# Reshaping a minibinder against an archaeal FAD/NAD-binding protein

Our target is the sulfide/dihydroorotate dehydrogenase-like FAD/NAD-binding protein of Candidatus Bathyarchaeota archaeon.

Target sequence, possibly a single domain: MDNEIVFKETLAPEVKLIKVRAPLIARKAESGQFVILRVNEEGERIPLTLVDWDPDEGTITLVFKEIGATTRLLGTLEVGDVIHDLAGPLGNSAEIKNYGRVCLIGRGVAIAAVYERASKLKQAENHITSIISARTSKLLIFKEEVKAVSDKFYIATDDGSEGFKGYANELLENLLKSGEQFDLVYVVGAATLMRTVAEVTKKYGVTTIANLNALMLDGTGLCGCCRVTVGGQAKFTCVDGPEFDAHLVDFKEFRARIHTYDEEEKLALKIFEERCRCKG

Starting minibinder: HKKRKLSEREKEEFSEVMLHWFEVMIESPKFSEEDKELFRELYELLKNAKPEEFEKVQRIIYPKIGEVYERTGDPEAQNFYNYLDLQESILN

Structure prediction before any mutation:
């Protein structure tokens, strides 16, 4: 596996896009799938969703937020550098078909996954409503790209700097109250976003799919294959997911599991920063 | 690259995921009974392995899942093989 970085761009503060040479992954990738990578031989494994791929060029596109030790280390690599381990594609592929009217919701770095999925669903002749969100407008990525593939396009910012002032689940509920109808809601982002969207859509009886690769947002994870309870059964994101019926997910358990990794990641980041300062 | 030894945490994690993979494939209607018998044998081999035996068991499982994937083209076998391939690249 080549694993060489061939393109790099900063999309927003602490948000990077890289293209990586990975011909075998690029040939086999499908929507909804992810990769697991390790930057060096002492590093932890992290999952990253495949947000684009080009089988002819033999490249994959990854977007990540630099919030953990591994993602910060990944962010220091330059074009020509090689990622030590890269495995994939992993996870079940999404079913791309005409569902009718689809609402896609993403926040922050996860907006890249909204773009990939909206593009595919638009090509399958769905009516696309997109809600992208962030704390503030400067953190929005892929705005024009998502807008271009959407029949309706909305922005929510926590501080109201752009679009709707508030959270994406509040905007979604406003649309539903106004008479909008959706055959499917797709949500990707932190556990809180997915939980709150699922709560709204449950009230309206709307089928909802959540992508549980939330660890890519926190920069923590043990190989990208988290245990989660879905419909009362133990599942694994790399085996059974990464996408699940959001109304069946135990988000309380999932959030608690993610939270237990936060302190370990803070320590790892402190160690990383100390090593970088020492080397210069 | 030189091989490295898997940590005890890594072995436990991989084993749990791999056992679940076998459970899923044993129950799937997409595989023949001959393949399911293979999956049951590999499941028991892995389940009964001591931690120090994990790398030997991995080297048995990896090519056998590869054979199933190459013969069937099944996406589930492909995903499992790709997961095992990550482990193999660490060991080699």
């Amino acid at each position: 596996m080549d694993n060489e970085i061939v393109f790099k761009e900063t999309l927003a503060p602490e948000v990077k896009l890289i293209k990586v040479r990975a011909p075998l992954i690029a040939r086999k990738a499908e929507s909804g799938q992810f990769v697991i990578l390790r930057v060096n031989e002492e590093g932890e494994r992290i999952p990253l969703t495949l947000v684009d791929w080009d089988p002819d060029e033999g490249t994959i596109t990854l977007v990540f937020k630099e919030i953990g030790a591994t993602t910060r280390l990944l962010g220091t690599l330059e074009v020509g550098d090689v990622i030590h381990d890269l495995a994939g594609p992993l996870g079940n592929s999404a079913e791309i078909k005409n569902y009718g009217r689809v609402c896609l919701i993403g926040r922050g770095v996860a907006i890249a996954a909204v773009y990939e999925r909206a593009s595919k669903l638009k090509q399958a002749e769905n009516h696309i409503t997109s809600i992208i969100s962030a704390r503030t407008s400067k953190l929005l990525i892929f705005k024009e790209e998502v807008k271009a593939v959407s029949d309706k396009f909305y922005i929510a910012t926590d501080d109201g700097s752009e679009g709707f002032k508030g959270y994406a689940n509040e905007l979604l509920e406003n649309l539903l109250k106004s008479g909008e109808q959706f055959d499917l809601v797709y949500v990707v982002g932190a556990a809180t976003l997915m939980r709150t969207v699922a709560e709204v859509t449950k009230k309206y009886g709307v089928t909802t799919i959540a992508n549980l690769n939330a660890l890519m947002l926190d920069g923590t994870g043990l190989c990208g294959c988290c245990r989660v309870t879905v419909g009362g059964q133990a599942k694994f994101t790399c085996v059974d997911g990464p996408e699940f019926d959001a109304h069946l997910v135990d988000f309380k358990e999932f959030r608690a599991r993610i939270h237990t990794y936060d302190e370990e990641e803070k320590l790892a980041l402190k160690i990383f920063e100390e090593r970088c300062r020492c080397k210069g | 690259h030189k091989k490295r030894k898997l940590s005890e945490r890594e072995k436990e994690e991989f084993s749990e995921v791999m056992l679940h993979w076998f459970e899923v494939m044993i129950e799937s209607p997409k595989f023949s009974e001959e393949d399911k018998e293979l999956f049951r044998e590999l499941y028991e081999l892995l389940k009964n392995a001591k931690p120090e035996e994990f790398e030997k068991v991995q080297r048995i499982i990896y090519p056998k899942i590869g054979e199933v994937y190459e013969r069937t083209g099944d996406p589930e076998a492909q995903n499992f093989y790709n997961y095992l391939d990550l482990q193999e690249s660490i060991l080699n």

Every structure and binding outcome here comes from computer prediction; nothing has been measured in an experiment.

## 1. Position 85

We begin with D to S at position 85, in the binder's helix 4, where the aspartate has no lasting contact with the target.

Computed binding goes up, and this mutant becomes the parent sequence. The serine only grazes target A87, so the benefit may come from removing a negative charge near the interface.

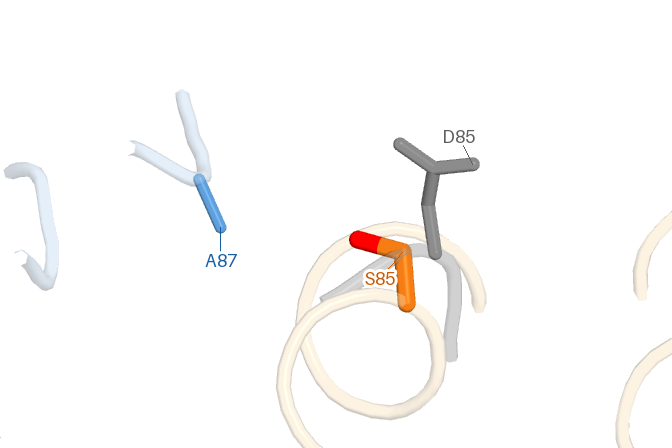
D to S at position 85 beside target A87, with the old side chain gray, the new one orange and the target's residues blue. Here and below, any dashes link polar atoms that lie close in one sampled model; the description keeps to bonds found in a majority of the models.

## 2. Position 86

Next door, we try L to I at position 86. The leucine rests against target I36, R45, D85 and A87.

The result is a predicted loss, so the parent sequence stays. Isoleucine no longer reaches target D85, binder S89 loses its hydrogen bond to that residue, and binder I90 leaves target R38. In this background, branching closer to the backbone may shift the end of the helix.

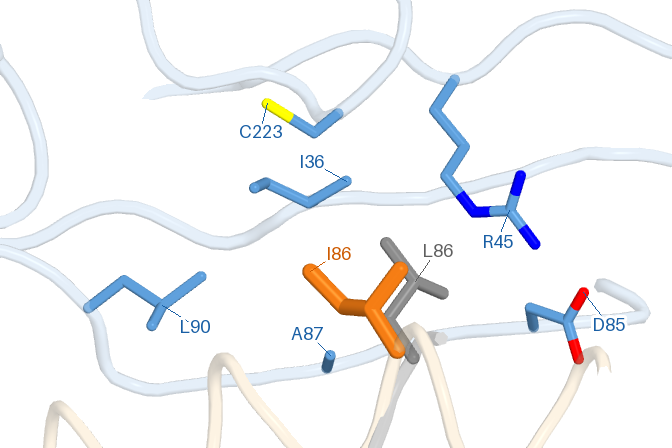
L to I at position 86, among target I36, R45, D85 and A87.

## 3. Positions 14 and 86

Now we pair that same L to I at position 86 with F to Q at position 14, in helix 1. Both old residues lean on target R45.

This mutant is a better predicted binder, and we carry both substitutions forward. Binder Q14 hardly meets target R45, while binder I86 keeps the leucine's partners and adds target L37. Only position 14 distinguishes this mutant from the previous one, so glutamine makes the difference here, perhaps by letting the isoleucine settle differently.

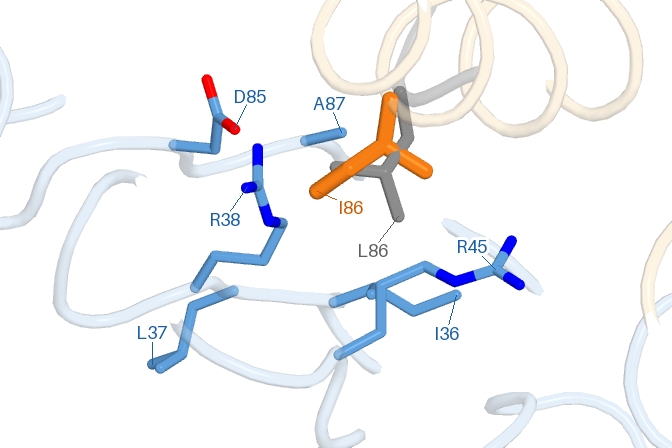
L to I at position 86, with target I36, L37, R45, D85 and A87.

## 4. Positions 2, 76, 87 and 89

Here we make K to R at position 2, in the opening loop, and in helix 4, E to K at position 76, Q to V at position 87 and S to P at position 89. The serine hydrogen-bonds to target D85; the others only brush the target.

Computed binding goes down, and we keep the parent sequence. Binder R2 forms a salt bridge with target E42, but P89 loses the hydrogen bond and binder I90 comes off target R38 and R45. Proline disrupts helices, which makes it a plausible culprit, though we cannot separate its effect.

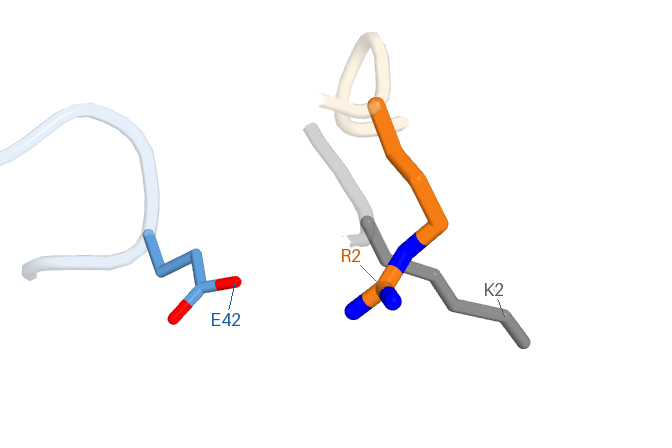
K to R at position 2 near target E42, with the old binder laid onto the new pose.

## 5. Positions 14, 82, 83 and 89

Consider Q to E at position 14, N to V at position 82, Y to F at position 83 and S to V at position 89. The glutamine skims target R45, the asparagine hydrogen-bonds to the backbone of target G88 and P89, the tyrosine covers target C238, and the serine bonds to target D85.

We see a large predicted loss and keep nothing. Binder E14 gains a salt bridge to target R45, and F83 shifts to target C225. Valine side chains cannot hydrogen-bond, and binder N79 also loses its bond to target G91. The missing bonds probably outweigh the new charge pair.

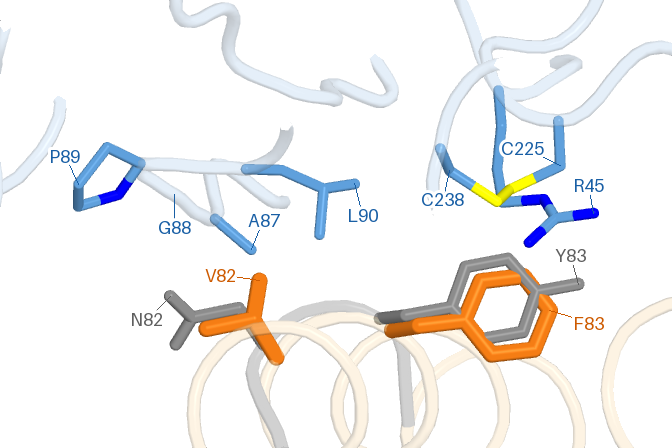
N to V at position 82 and Y to F at position 83, with target G88, P89, C225 and C238.

## 6. Position 82

What about N to D at position 82 alone? Besides bonding to the target's backbone, the asparagine nestles against target G88 and L90.

The substitution is predicted to be severely damaging, and we drop it. Aspartate still touches target G88, but the backbone bonds vanish, as do the hydrogen bonds from binder Y69 and S89. Asparagine's amide can donate hydrogen bonds to backbone carbonyls, whereas a carboxylate cannot, and that is the likely reason.

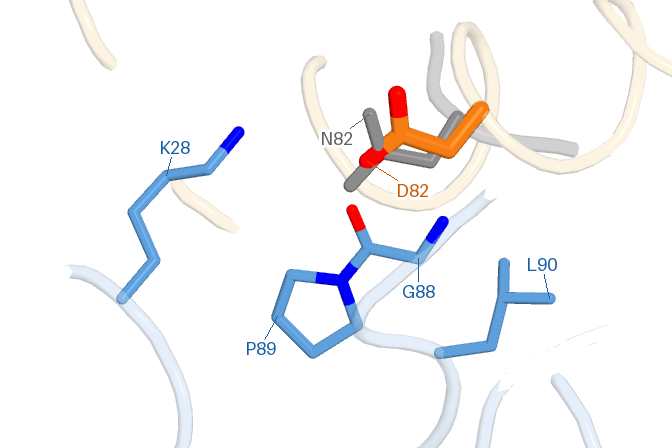
N to D at position 82, with target K28, G88, P89 and L90.

## 7. Positions 21 and 86

We turn to W to F at position 21 and I to F at position 86. The tryptophan, in helix 1, lies on target C238 and V239; the isoleucine occupies the patch around target I36 and A87.

This is a poorer predicted binder, so the parent sequence stands. Both phenylalanines keep their predecessors' partners. Elsewhere, hydrogen bonds appear while binder N82 loses touch with target L90. These contacts do not clearly explain the loss, though a ring may be too bulky at position 86.

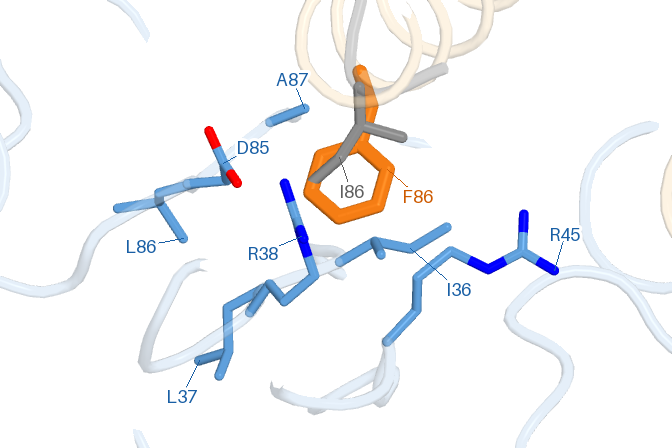
I to F at position 86, among target I36, L37, R45, D85 and A87.

## 8. Positions 14, 17, 76 and 78

This mutant has Q to G at position 14, V to A at position 17, E to D at position 76 and Q to E at position 78. The valine sits against target C225 and F236; the rest make only glancing contacts.

Computed binding is essentially unchanged, and the parent sequence stays. Alanine reaches the same partners as valine. Binder E78 gains a salt bridge to target K28, while binder Y83 leaves target C238, so gains and losses may cancel.

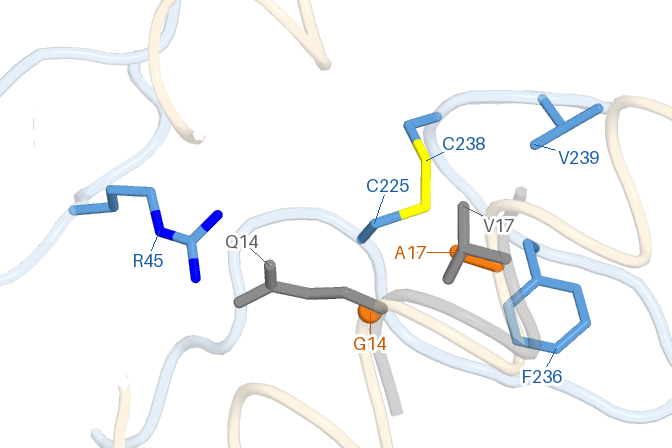
V to A at position 17 and Q to G at position 14, with target R45, C225 and F236.

## 9. Positions 9, 82, 83 and 86

Now take R to F at position 9, N to D at position 82, Y to N at position 83 and I to F at position 86. The arginine, in helix 1, pairs with target E264. The others hold helix 4 against target G88, C238 and I36, respectively.

Computed binding drops sharply, and we discard the mutant. It cannot be placed reliably on the target, so we have no new contacts to read. Aspartate at position 82 may suffice to explain this, given its predicted effect alone.

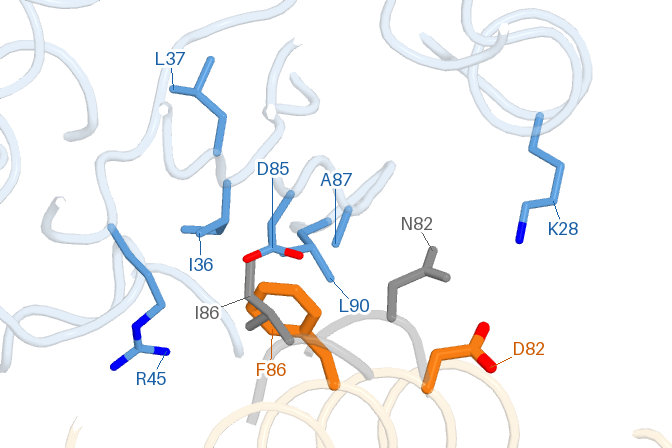
I to F at position 86 and N to D at position 82, with target K28, I36, R45 and L90.

## 10. Positions 14, 69, 86 and 90

We combine Q to Y at position 14, Y to N at position 69, I to V at position 86 and I to R at position 90. Binder Y69, in helix 3, hydrogen-bonds to target K28. The others lie around target R45, with binder I90 also against target R38.

The predicted loss is large, and none is retained. Binder Y14 gains a hydrogen bond to target R45, but N69 lets go of target K28, and V86 misses target L37 and D85. Binder R90 puts positive charge beside target R38 and R45. Repulsion and lost contacts probably both contribute.

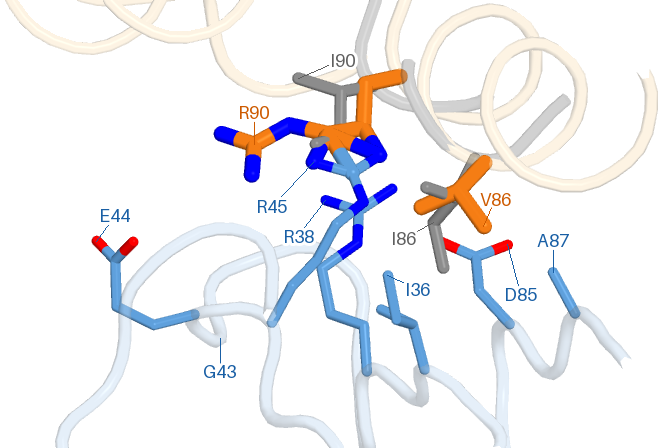
I to V at position 86 and I to R at position 90, with target I36, R38, R45 and A87.

## 11. Positions 16, 24, 69 and 79

Next come E to L at position 16, V to I at position 24, Y to E at position 69 and N to Y at position 79. In that order, the old residues form a salt bridge with target R227, touch target V239, bond to target K28 and bond to the backbone of target G91.

This mutant is a far poorer predicted binder, and we set it aside. No trustworthy bound arrangement emerges. Replacing several polar anchors at once may be responsible, but we cannot single one out.

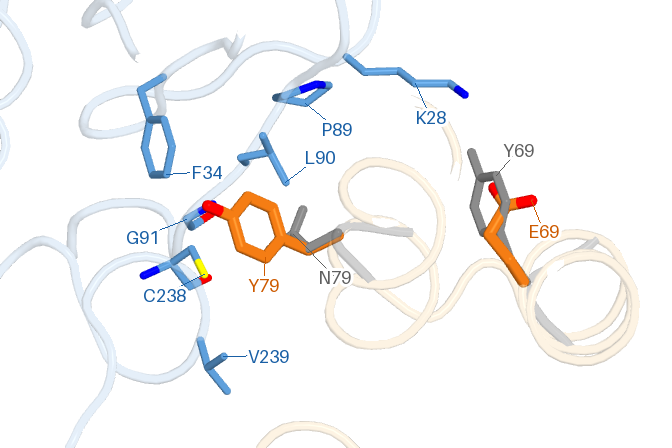
N to Y at position 79 and Y to E at position 69, laid onto the earlier design's pose near target K28, L90 and G91.

## 12. Positions 78 and 82

Here Q to E at position 78 joins N to D at position 82. The glutamine brushes target K28 and P89, and the asparagine bonds to the target's backbone at G88 and P89.

Computed binding falls steeply, so the parent sequence remains. Binder E78 makes its salt bridge with target K28, but D82 scarcely engages the loop, and binder N79 loses its bond to target G91. Apparently, a nearby charge pair cannot replace the asparagine's hydrogen bonds.

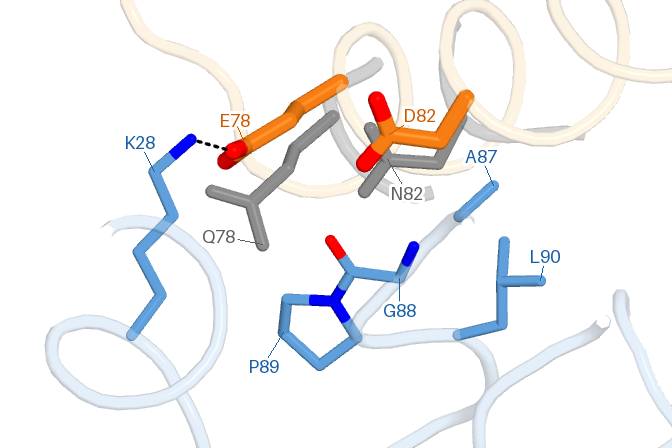
N to D at position 82 and Q to E at position 78, with target K28, G88 and P89.

## 13. Positions 4 and 14

We try R to Y at position 4 and Q to F at position 14. The arginine, in the opening loop, touches target E42 and pairs with target E44; the glutamine skims target R45.

The pair is predicted to be tolerated, with no real change, and is not adopted. Binder Y4 lies along target E42 to E44 and bonds, backbone to backbone, with target E41. Binder F14 returns to target R45. Whatever glutamine offered in mutant 3 may depend on context, or the new loop contacts may compensate.

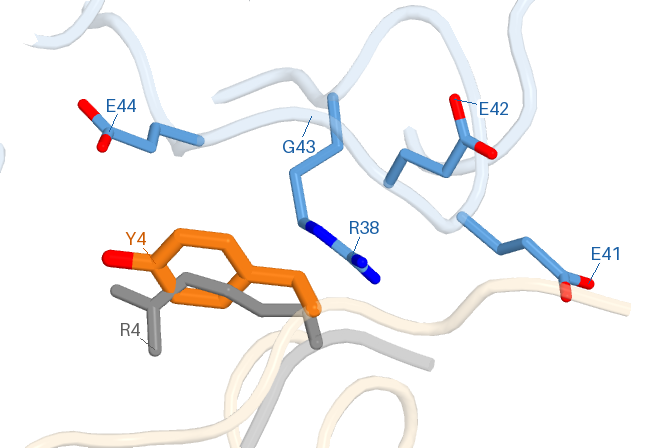
R to Y at position 4, beside target E41, E42, G43 and E44.

## 14. Positions 4, 14, 76 and 90

Now we have R to D at position 4, Q to A at position 14, E to K at position 76 and I to F at position 90. The main contacts involved are the arginine's with target E42 and E44, and the isoleucine's with target R38 and R45.

Together they are predicted to be damaging, and we leave them behind. Binder F90 keeps the isoleucine's partners, but D4, A14 and K76 make no stable contact. The target's acidic loop may repel the aspartate, although this mutant does not isolate that effect.

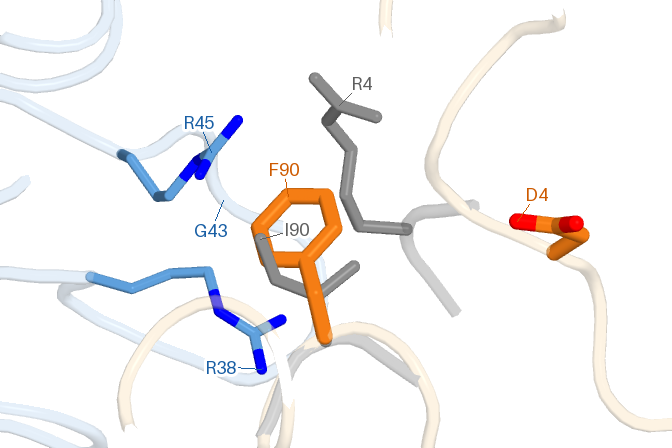
R to D at position 4 and I to F at position 90 near target R38, G43 and R45, with the old binder laid onto the new pose.

## 15. Positions 14, 21, 56 and 87

Take Q to D at position 14, W to F at position 21, K to E at position 56 and Q to I at position 87. Both glutamines graze target R45, the tryptophan covers target C238 and V239, and the lysine, in helix 3, has no regular target partner.

We get a predicted gain, and this becomes the parent sequence. Binder D14 and E10 now form salt bridges with target R45, binder R9 meets target Y261, and F21 keeps the tryptophan's contacts. Charge pairing may help, but glutamate at position 14 did not rescue mutant 5, and the credit belongs to the whole set.

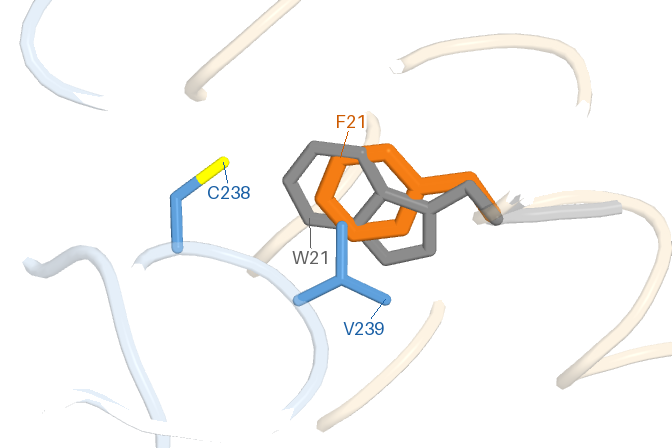
W to F at position 21, against target C238 and V239.

## 16. Position 21

We add a hydroxyl with F to Y at position 21, where the ring rests on target C238 and V239.

Computed binding holds about level, and we keep phenylalanine. Tyrosine has the same partners, although binder N79 loses a hydrogen bond to the backbone of target C238. An aromatic ring seems sufficient here.

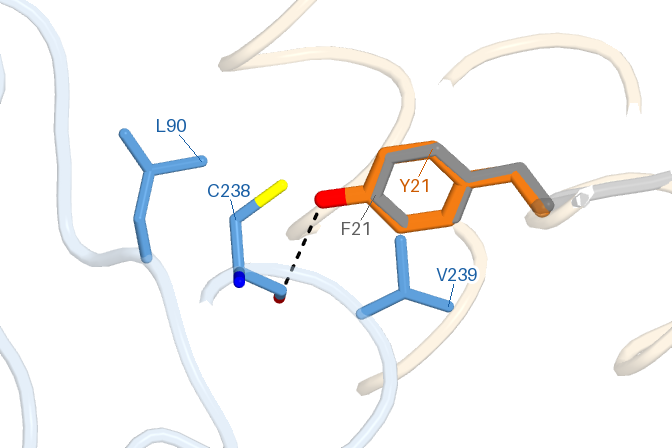
F to Y at position 21, with target L90, C238 and V239.

## What this target wants from a binder

The best design is mutant 15, a far better predicted binder than the start, carrying D14, F21, E56, S85, I86 and I87.

Its sequence: HKKRKLSEREKEEDSEVMLHFFEVMIESPKFSEEDKELFRELYELLKNAKPEEFEEVQRIIYPKIGEVYERTGDPEAQNFYNYLSIIESILN

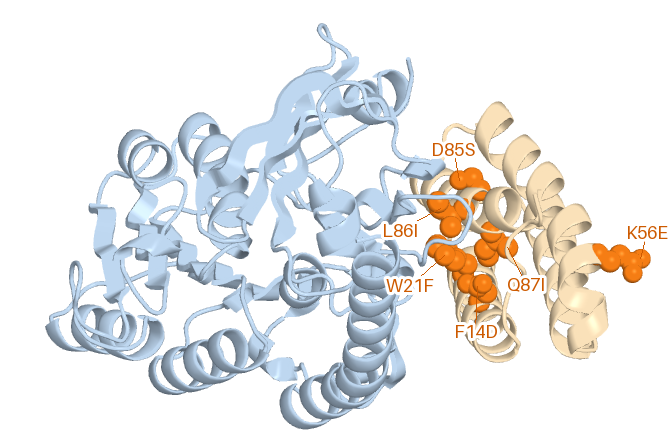
The whole final complex, with the target pale blue, the binder pale orange and side chains that differ from the start as orange spheres.

Most clearly, the predictions favor asparagine at binder position 82, bonding to the backbone of target G88 and P89. With less direct evidence, they favor keeping the binder's other polar anchors, E16, Y69, N79 and S89.

They also favor nonpolar contact: binder V17, an aromatic ring at 21, V24 and Y83 around target F236, C238 and V239, with H20 alongside, though it is never varied. Aliphatic side chains suit binder positions 86 and 90, with isoleucine at 86 predicted to pay off only in combination. Position 14 accepts several residues, and the best design uses aspartate there to face target R45.

Above all, the predictions argue against aspartate at binder position 82. On the weaker evidence of combined substitutions, they also discourage aspartate at 4, phenylalanine at 86, proline at 89 and arginine at 90, as well as trading established hydrogen bonds for a new salt bridge.